The target is a BolA family transcriptional regulator from Alphaproteobacteria.

Target sequence: MNRDSRKERIEKTLQSFFSPKLLIVRDDSKKHEGHNQIGEHEKETHFYIQMRLNDHKTTNKVNLHRKVYSLLNSEFSSGLHALELDIKSI

Starting nanobody, numbered sequentially along the chain: EVQLQASGGGLVQAGGSLRLSCAASGRISSDYVFAWFRQAPGKEREFVTAILWSDGITSYTDSVKGRFTISRDNAKNTVYLEMNSLKPEDTAVYYCATYYSSGPTKTVTESNMKYWGQGTQVTVSS

Modelled complex:
């Protein structure tokens, strides 16, 4: 049984794969509450993610975005609706 | 143990500027992260900006990018927040906070913060 929130699961997943120098994961679901076509009981549906990476071998922004989406595929299958990403190398 | 004192708040007209200070007493090492959070009336406290003590890397929430600048003065153990082009939406109590971690990642979130200042009120009139 996974006792972590989606926020915490995202934080752990991104820390494990990217080891970013700085990480921010923000639940923005309340900003979108009135715009959803789904019930008011859904939680942790929209996230903003900011990462500041150490210089990585793969610096292509498109590939970094794709990797984040791939890493969080199970979250999308279980209720995550949208991500806003701000990823930069230092 | 670290003690934080936030100051510099006040009443200002929209479009105006303020500079907040967060003075830290106690030992500050390269492993510390300093952040500003704010809480507007009737809202949850939210992240505004952070700075890594080690190398000055910064992060900003979207709504303040280009208007706010965080900086540090190592000699004075002080973090500053320069706020320009202030909007009524910036009205809030501003809190400085800090934590340290020896790990490679500094995850900036409210629950990680160990030491909090008392807050300073910023009011932006229209």
């Amino acid at each position: 049984m996974n006792r972590d929130s989606r926020k915490e699961r995202i934080e752990k997943t991104l820390q494990s794969f990217f080891s970013p120098k700085l990480l921010i994961v923000r639940d923005d679901s309340k900003k979108h509450e009135g715009h959803n076509q789904i019930g008011e009981h859904e939680k942790e549906t929209h996230f903003y993610i900011q990462m500041r990476l150490n210089d990585h071998k793969t610096t292509n922004k498109v590939n970094l975005h794709r990797k984040v989406y791939s890493l969080l595929n199970s979250e999308f299958s279980s209720g995550l609706h949208a991500l806003e990403l701000d990823i930069k190398s230092i | 143990e670290v003690q934080l004192q936030a100051s510099g708040g006040g009443l200002v007209q929209a479009g105006g500027s303020l500079r907040l200070s967060c003075a830290a007493s106690g030992r500050i090492s390269s492993d510390y992260v300093f952040a500003w959070f704010r809480q507007a009336p009737g809202k949850e406290r939210e992240f505004v900006t952070a700075i890594l003590w080690s190398d000055g890397i910064t992060s900003y929430t979207d709504s303040v990018k280009g208007r706010f600048t965080i900086s540090r003065d190592n000699a004075k153990n002080t973090v500053y927040l320069e706020m320009n082009s202030l909007k009524p939406e910036d009205t809030a109590v501003y809190y400085c906070a800090t934590y340290y971690s020896s790990g490679p990642t500094k995850t900036v979130t409210e629950s990680n913060m160990k030491y909090w200042g008392q807050g300073t009120q910023v009011t932006v009139s229209s």

All structures and binding effects here are computed estimates that would need confirming by experiment.

Round 1 tested Ser59→Asn/Ser111→Asn, and predicted binding suffered badly relative to the starting design, which remained the baseline. The binder's Ser59, in CDR2, had rested against target Leu22 and hydrogen-bonded to target Gln50, while Ser111 in CDR3 had no lasting contact. The variant could not be placed reliably on the target. Asparagine can also hydrogen-bond, but may have been too bulky at position 59.

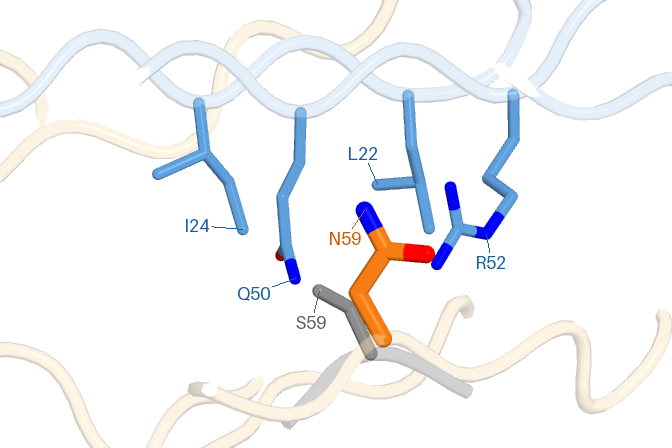
Ser59→Asn near target Leu22, Ile24, Gln50 and Arg52, with the old side chain gray, the new one orange and the target's residues blue. Dashes in these pictures mark polar contacts in a single prediction; the text follows the consensus of the predictions, so the two can differ.

Round 2, Ser54→Glu/Thr105→Gln/Lys106→Arg, was predicted to bind far more loosely than the baseline and was dropped. In CDR3, Thr105 had nestled against target Gln15 and Pro20, hydrogen-bonding to the Pro20 backbone, and Lys106 had paired its backbone with that of target Lys21 and Leu23. Ser54 only grazed target Lys21. With no dependable model of the new complex, a poor fit for the longer glutamine was just one possible cause.

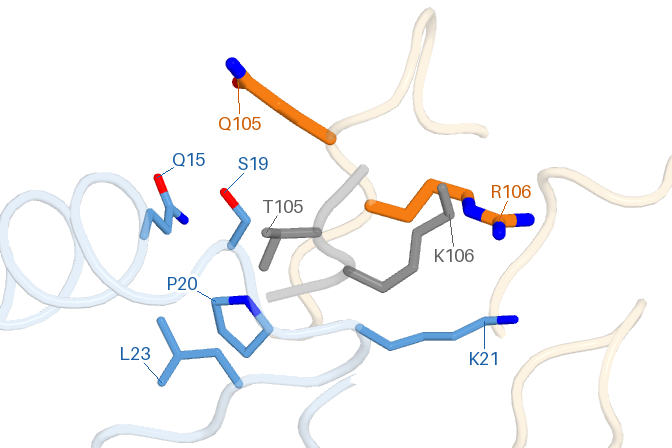
Thr105→Gln/Lys106→Arg laid onto the earlier design's pose, beside target Gln15, Pro20, Lys21 and Leu23.

In round 3, Ile57→Val/Pro104→Gln lowered predicted affinity, so the baseline stood. Ile57 in CDR2 had leaned on target Lys21 and Ile90, whereas Pro104 merely brushed target Pro20 and Lys21. The variant's placement was uncertain, but valine is one carbon shorter than isoleucine and may have covered that surface less well.

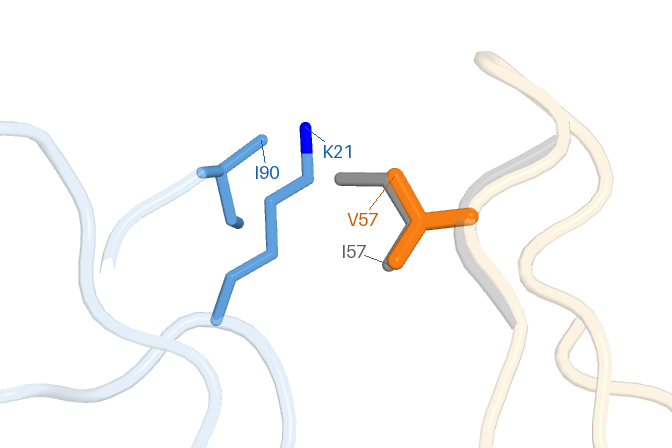
Ile57→Val laid onto the earlier design's pose, beside target Lys21 and Ile90.

Round 4 brought Thr105→Asn/Thr107→Trp, which hurt predicted binding severely and was discarded. The binder's Thr107 had sat between Glu11 on the target's helix and Leu23 on its strand. No trustworthy complex emerged. Tryptophan's double ring may have been too large for that space, or asparagine may have failed to reproduce the fit of Thr105 against target Pro20.

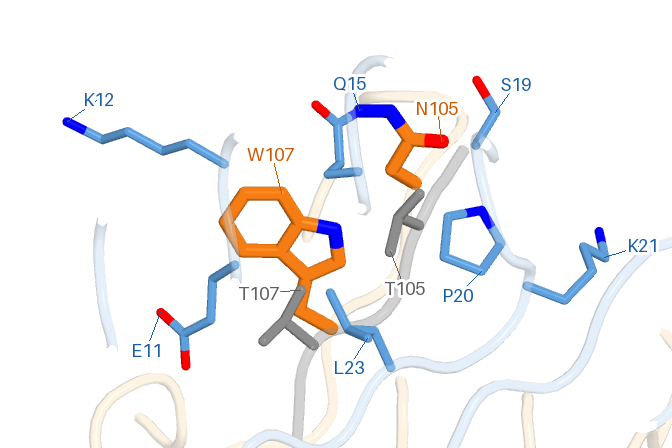
Thr105→Asn/Thr107→Trp among target Glu11, Gln15, Pro20 and Leu23.

With Thr58→Asn/Thr109→Val in place in round 5, predicted binding fell, and neither mutation was kept. Thr58 had scarcely reached target Arg52, but Thr109 in CDR3 had hydrogen-bonded to target Lys7. Valine has nearly the shape of threonine without the hydroxyl, so it cannot make that side-chain bond. This was a plausible cost, though the modelled complex was too uncertain to confirm it.

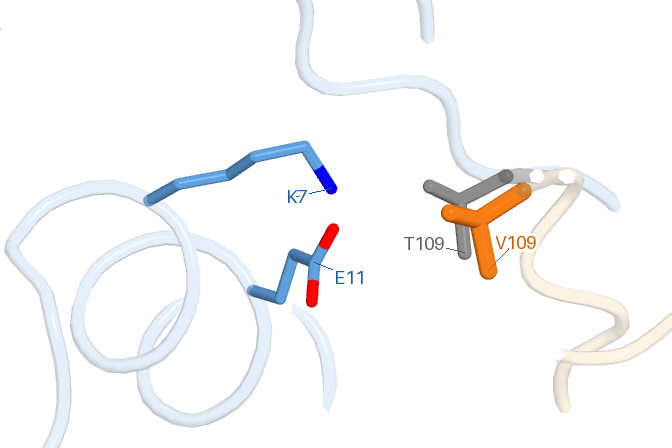
Thr109→Val near target Lys7 and Glu11.

The Leu52→Gln/Thr105→Tyr change in round 6 seemed to do great harm to predicted binding, and it was set aside. The binder's Leu52, in CDR2, had lain against target Lys21 and Leu22. Glutamine put a polar amide at this largely hydrocarbon contact, while tyrosine put a large ring where threonine had fitted. Either might explain why no convincing binding mode was found.

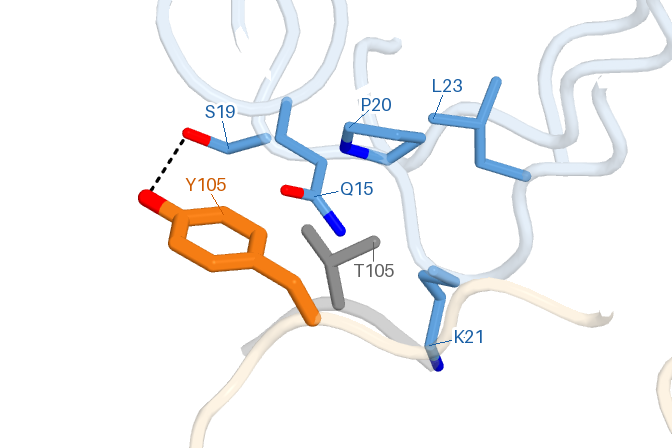
Thr105→Tyr near target Gln15, Ser19, Pro20 and Lys21.

In round 7, on Val108→Leu/Thr109→Asn, predicted binding suffered and the baseline was retained. Val108 had contacted target Leu22 and Ile24 while pairing backbone to backbone with target Leu23. Residues branched at the beta carbon, such as valine, favor this extended conformation more than leucine does. Asparagine may also have disturbed the bond to target Lys7, but the variant gave no reliable structure to check.

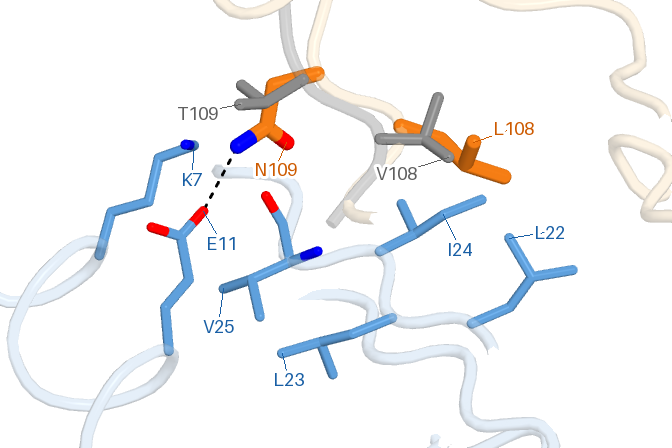
Val108→Leu/Thr109→Asn near target Lys7, Leu22, Leu23 and Ile24.

Round 8, Leu52→Arg/Ser59→Gly, came out as a far looser predicted binder and was not carried forward. Its position on the target was unresolved. Arginine may have brought an unwelcome positive charge toward target Lys21, and glycine removed the side chain that had touched target Leu22 and bonded to target Gln50.

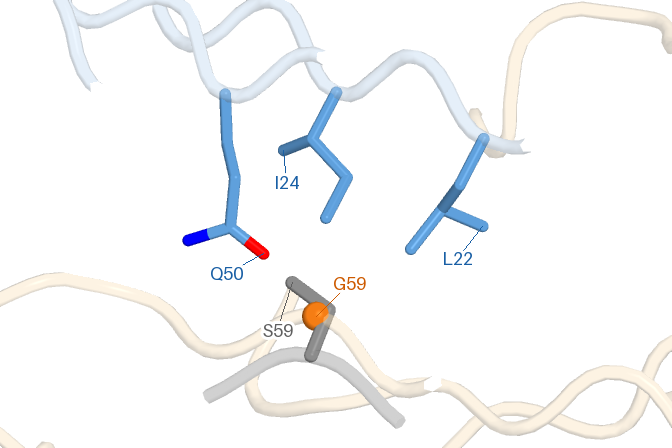
Ser59→Gly near target Leu22, Ile24 and Gln50.

In round 9, Pro104→Ser/Lys106→Phe/Val108→Ile raised predicted affinity and became the new baseline. Ile108 preserved valine's contacts with target Leu22, Leu23 and Ile24, and may have filled the hydrophobic surface better while retaining beta branching. Phe106 kept the backbone pairing, and Ser104 only skimmed target Lys21. Elsewhere, binder Asp62 gained a salt bridge to target Arg26 and Thr109 reached target Glu11. Thr105 shifted from target Gln15 to Ser19, losing its bond to Pro20. No single mutation could be credited.

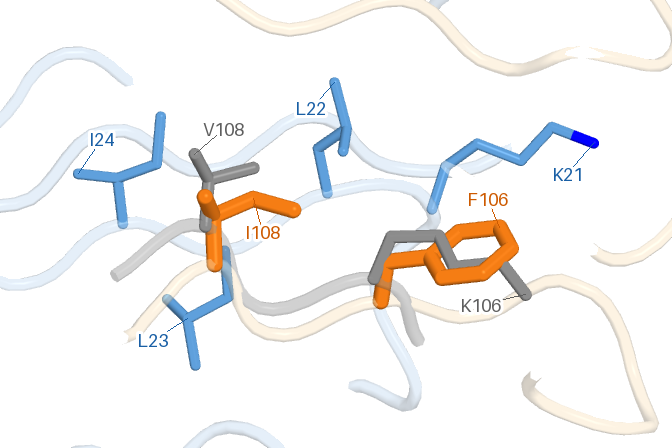
Lys106→Phe/Val108→Ile along target Lys21, Leu22, Leu23 and Ile24.

Round 10 brought Leu52→Met/Thr105→Ile, which hurt predicted binding greatly and was dropped. In the baseline, binder Leu52 now touched only target Lys21, and Thr105 lay against target Ser19 and Pro20. The variant had no credible placement. Isoleucine may have been too large or too nonpolar beside that target loop, although the flexible methionine could also have contributed.

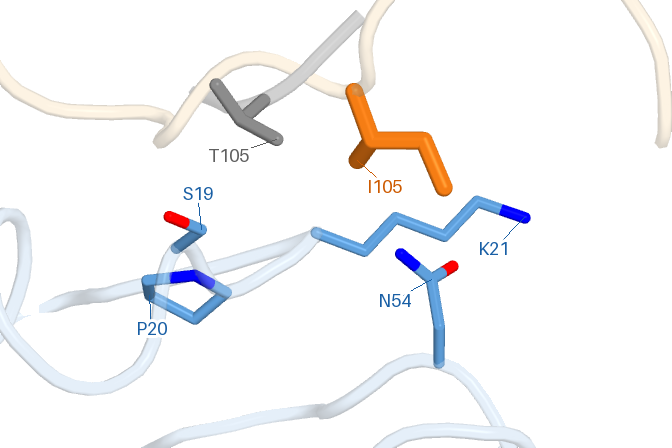
Thr105→Ile near target Ser19, Pro20 and Lys21.

With Ser104→Tyr/Phe106→Glu in round 11, predicted binding fell steeply, leaving the baseline as it was. Ser104 had hardly touched target Lys21, and Phe106 had bonded to target Lys21 and Leu23 through its backbone. Glutamate could in principle do the same, so the old contacts did not explain the loss, and the new ones could not be established.

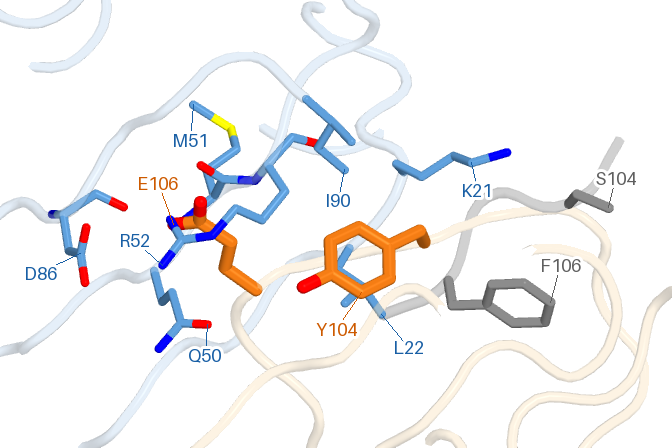
Ser104→Tyr/Phe106→Glu laid onto the earlier design's pose, with target Lys21, Leu22, Gln50, Arg52 and Ile90 drawn.

The Ser59→Asn/Gly103→Ser/Thr107→Ile change in round 12 seemed to weaken predicted binding and was not adopted. Asn59 kept the bond to target Gln50, but traded contact with target Leu22 for Ile24 and Gln50. Ser103 grazed target Gln15, and Ile107 added that residue to its contacts with target Glu11 and Leu23. Thr105 returned from target Ser19 to Gln15 and regained its Pro20 bond, while Thr109 left target Glu11. Added contacts thus did not guarantee a better prediction.

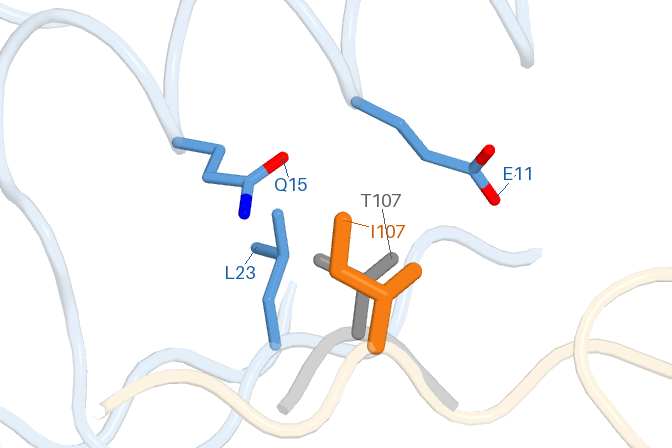
Thr107→Ile among target Glu11, Gln15 and Leu23.

In round 13, on Phe106→Lys/Thr107→Ile, predicted binding improved, and this became the baseline. The restored Lys106 made the same backbone bonds as phenylalanine. Ile107 lay against target Glu11 and Leu23, where its larger hydrocarbon side chain plausibly suited the leucine better than threonine had. Thr105 recovered its target Gln15 contact and Pro20 bond. The gain came despite losing the Asp62 salt bridge and the contacts of Thr105 with target Ser19 and Thr109 with target Glu11, and could not be divided between the mutations.

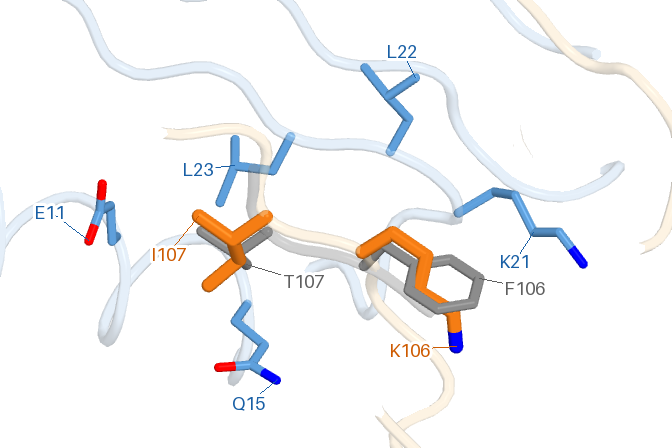
Phe106→Lys/Thr107→Ile beside target Glu11, Gln15, Lys21 and Leu23.

Round 14, Ile57→Val/Lys106→Thr, was predicted to bind much more loosely than the baseline and was discarded. Thr106 maintained the backbone pairing with target Lys21 and Leu23. Val57 still reached target Ile90 but no longer touched Lys21. Together with round 3, this suggested that shortening residue 57 was costly, though valine was never tested alone.

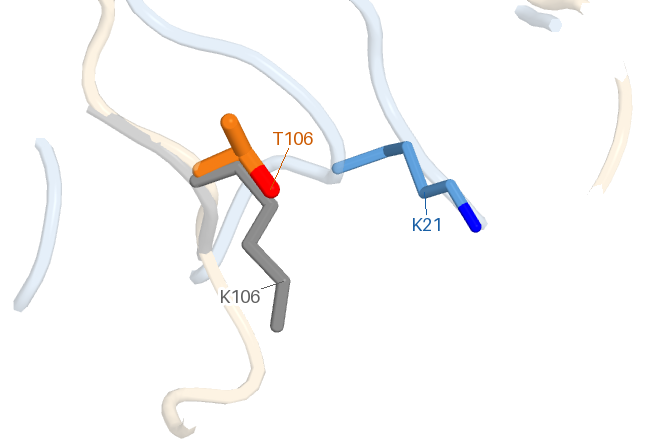
Lys106→Thr beside target Lys21.

In round 15, Leu52→Ile/Thr105→Ser sharply lowered predicted affinity, so the baseline held. Binder Ile52 touched target Leu22 as well as Lys21. Ser105 kept the bond to the target's Pro20 backbone but moved from Gln15 to Ser19, while Ile107 picked up the Gln15 contact. Threonine's methyl group may therefore matter alongside its hydroxyl, although these modest shifts did not fully explain so large a loss.

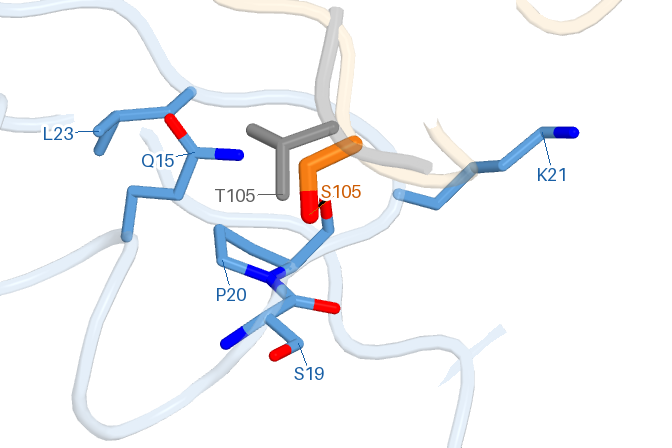
Thr105→Ser near target Gln15, Ser19 and Pro20.

Round 16 brought Ile57→Phe/Gly103→Ser, which helped predicted binding and became the baseline. Phe57 retained the contacts with target Lys21 and Ile90 and extended to target Leu22 and Arg52. An aromatic ring can lie against both hydrophobic side chains and the long stems of lysine and arginine. Ser103 hydrogen-bonded to target Gln15, where glycine had made no lasting contact. Either addition, or both, could have produced the gain.

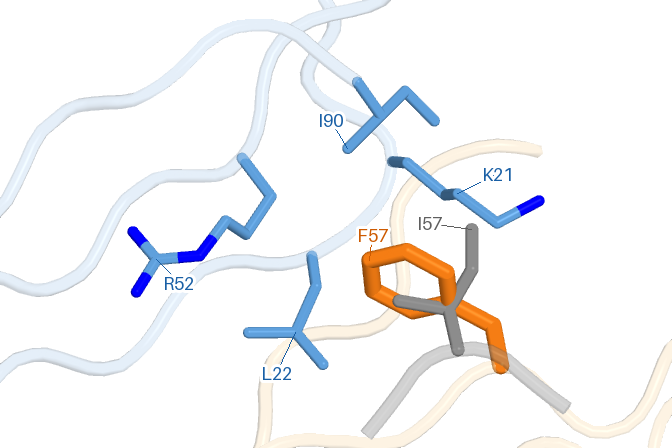
Ile57→Phe among target Lys21, Leu22, Arg52 and Ile90.

With Leu52→Ile/Ser59→Asn in round 17, predicted binding fell, and the baseline was kept. Both new residues preserved their predecessors' contacts, Ile52 with target Lys21 and Asn59 with target Leu22 and Gln50. However, the neighboring binder Tyr60 lost its backbone hydrogen bond to target Gln50, perhaps because asparagine displaced the chain slightly. Binder Asp62 also moved away from the like-charged target Glu84, but any relief was evidently insufficient.

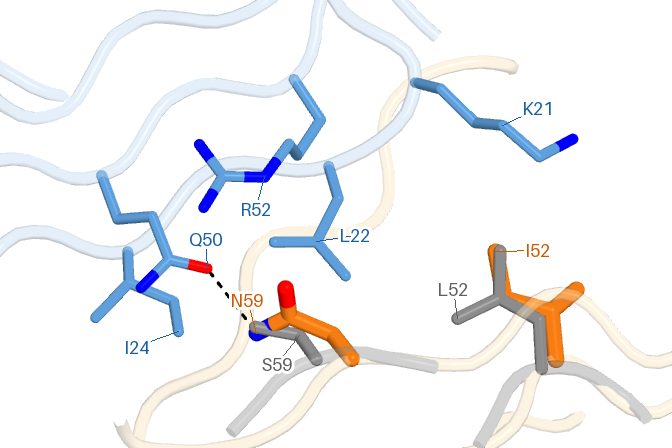
Leu52→Ile/Ser59→Asn near target Lys21, Leu22, Gln50 and Arg52.

The best design overall was that of round 16, which carried Ile57→Phe/Gly103→Ser/Pro104→Ser/Thr107→Ile/Val108→Ile. It was predicted to bind far better than the starting nanobody, with a confidently modelled interface.

Final sequence: EVQLQASGGGLVQAGGSLRLSCAASGRISSDYVFAWFRQAPGKEREFVTAILWSDGFTSYTDSVKGRFTISRDNAKNTVYLEMNSLKPEDTAVYYCATYYSSSSTKIITESNMKYWGQGTQVTVSS

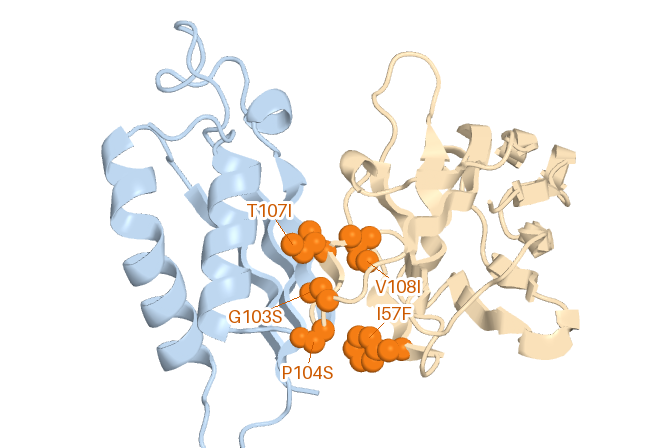
The whole final complex, with the target pale blue, the binder pale orange and the side chains that differ from the start as orange spheres.

The predictions favored a binder whose CDR3 paired with the target's Lys21 to Ile24 strand through the backbones of residues 106 and 108. Lysine and phenylalanine both appeared at 106 in improved designs. Beside it, the preferred side chains were hydrophobic and beta-branched: Ile107 against target Glu11 and Leu23, and Ile108 against target Leu22 and Ile24. Small hydroxyl-bearing residues flanked this core, with Ser103 bonding to target Gln15, Thr105 to the target's Pro20 backbone and Thr109 to target Lys7.

In CDR2, the predictions favored an aromatic residue at 57 spanning target Lys21, Leu22, Arg52 and Ile90, leucine at 52, and serine at 59 toward target Gln50. The best design also retained the Phe47 contact with target Ile24, the Tyr60 backbone bond to target Gln50, and salt bridges from Glu44 to target Lys30 and Asp55 to target Lys21.

The predictions argued most consistently against replacing binder Thr105, since every such variant fared far worse. Replacing Leu52, Ser59 or Thr109 also accompanied losses, as did valine at 57, tryptophan at 107, leucine at 108, tyrosine or glutamine at 104, and arginine, glutamate or threonine at 106. Because mutations always came in groups, each of these preferences remained an inference.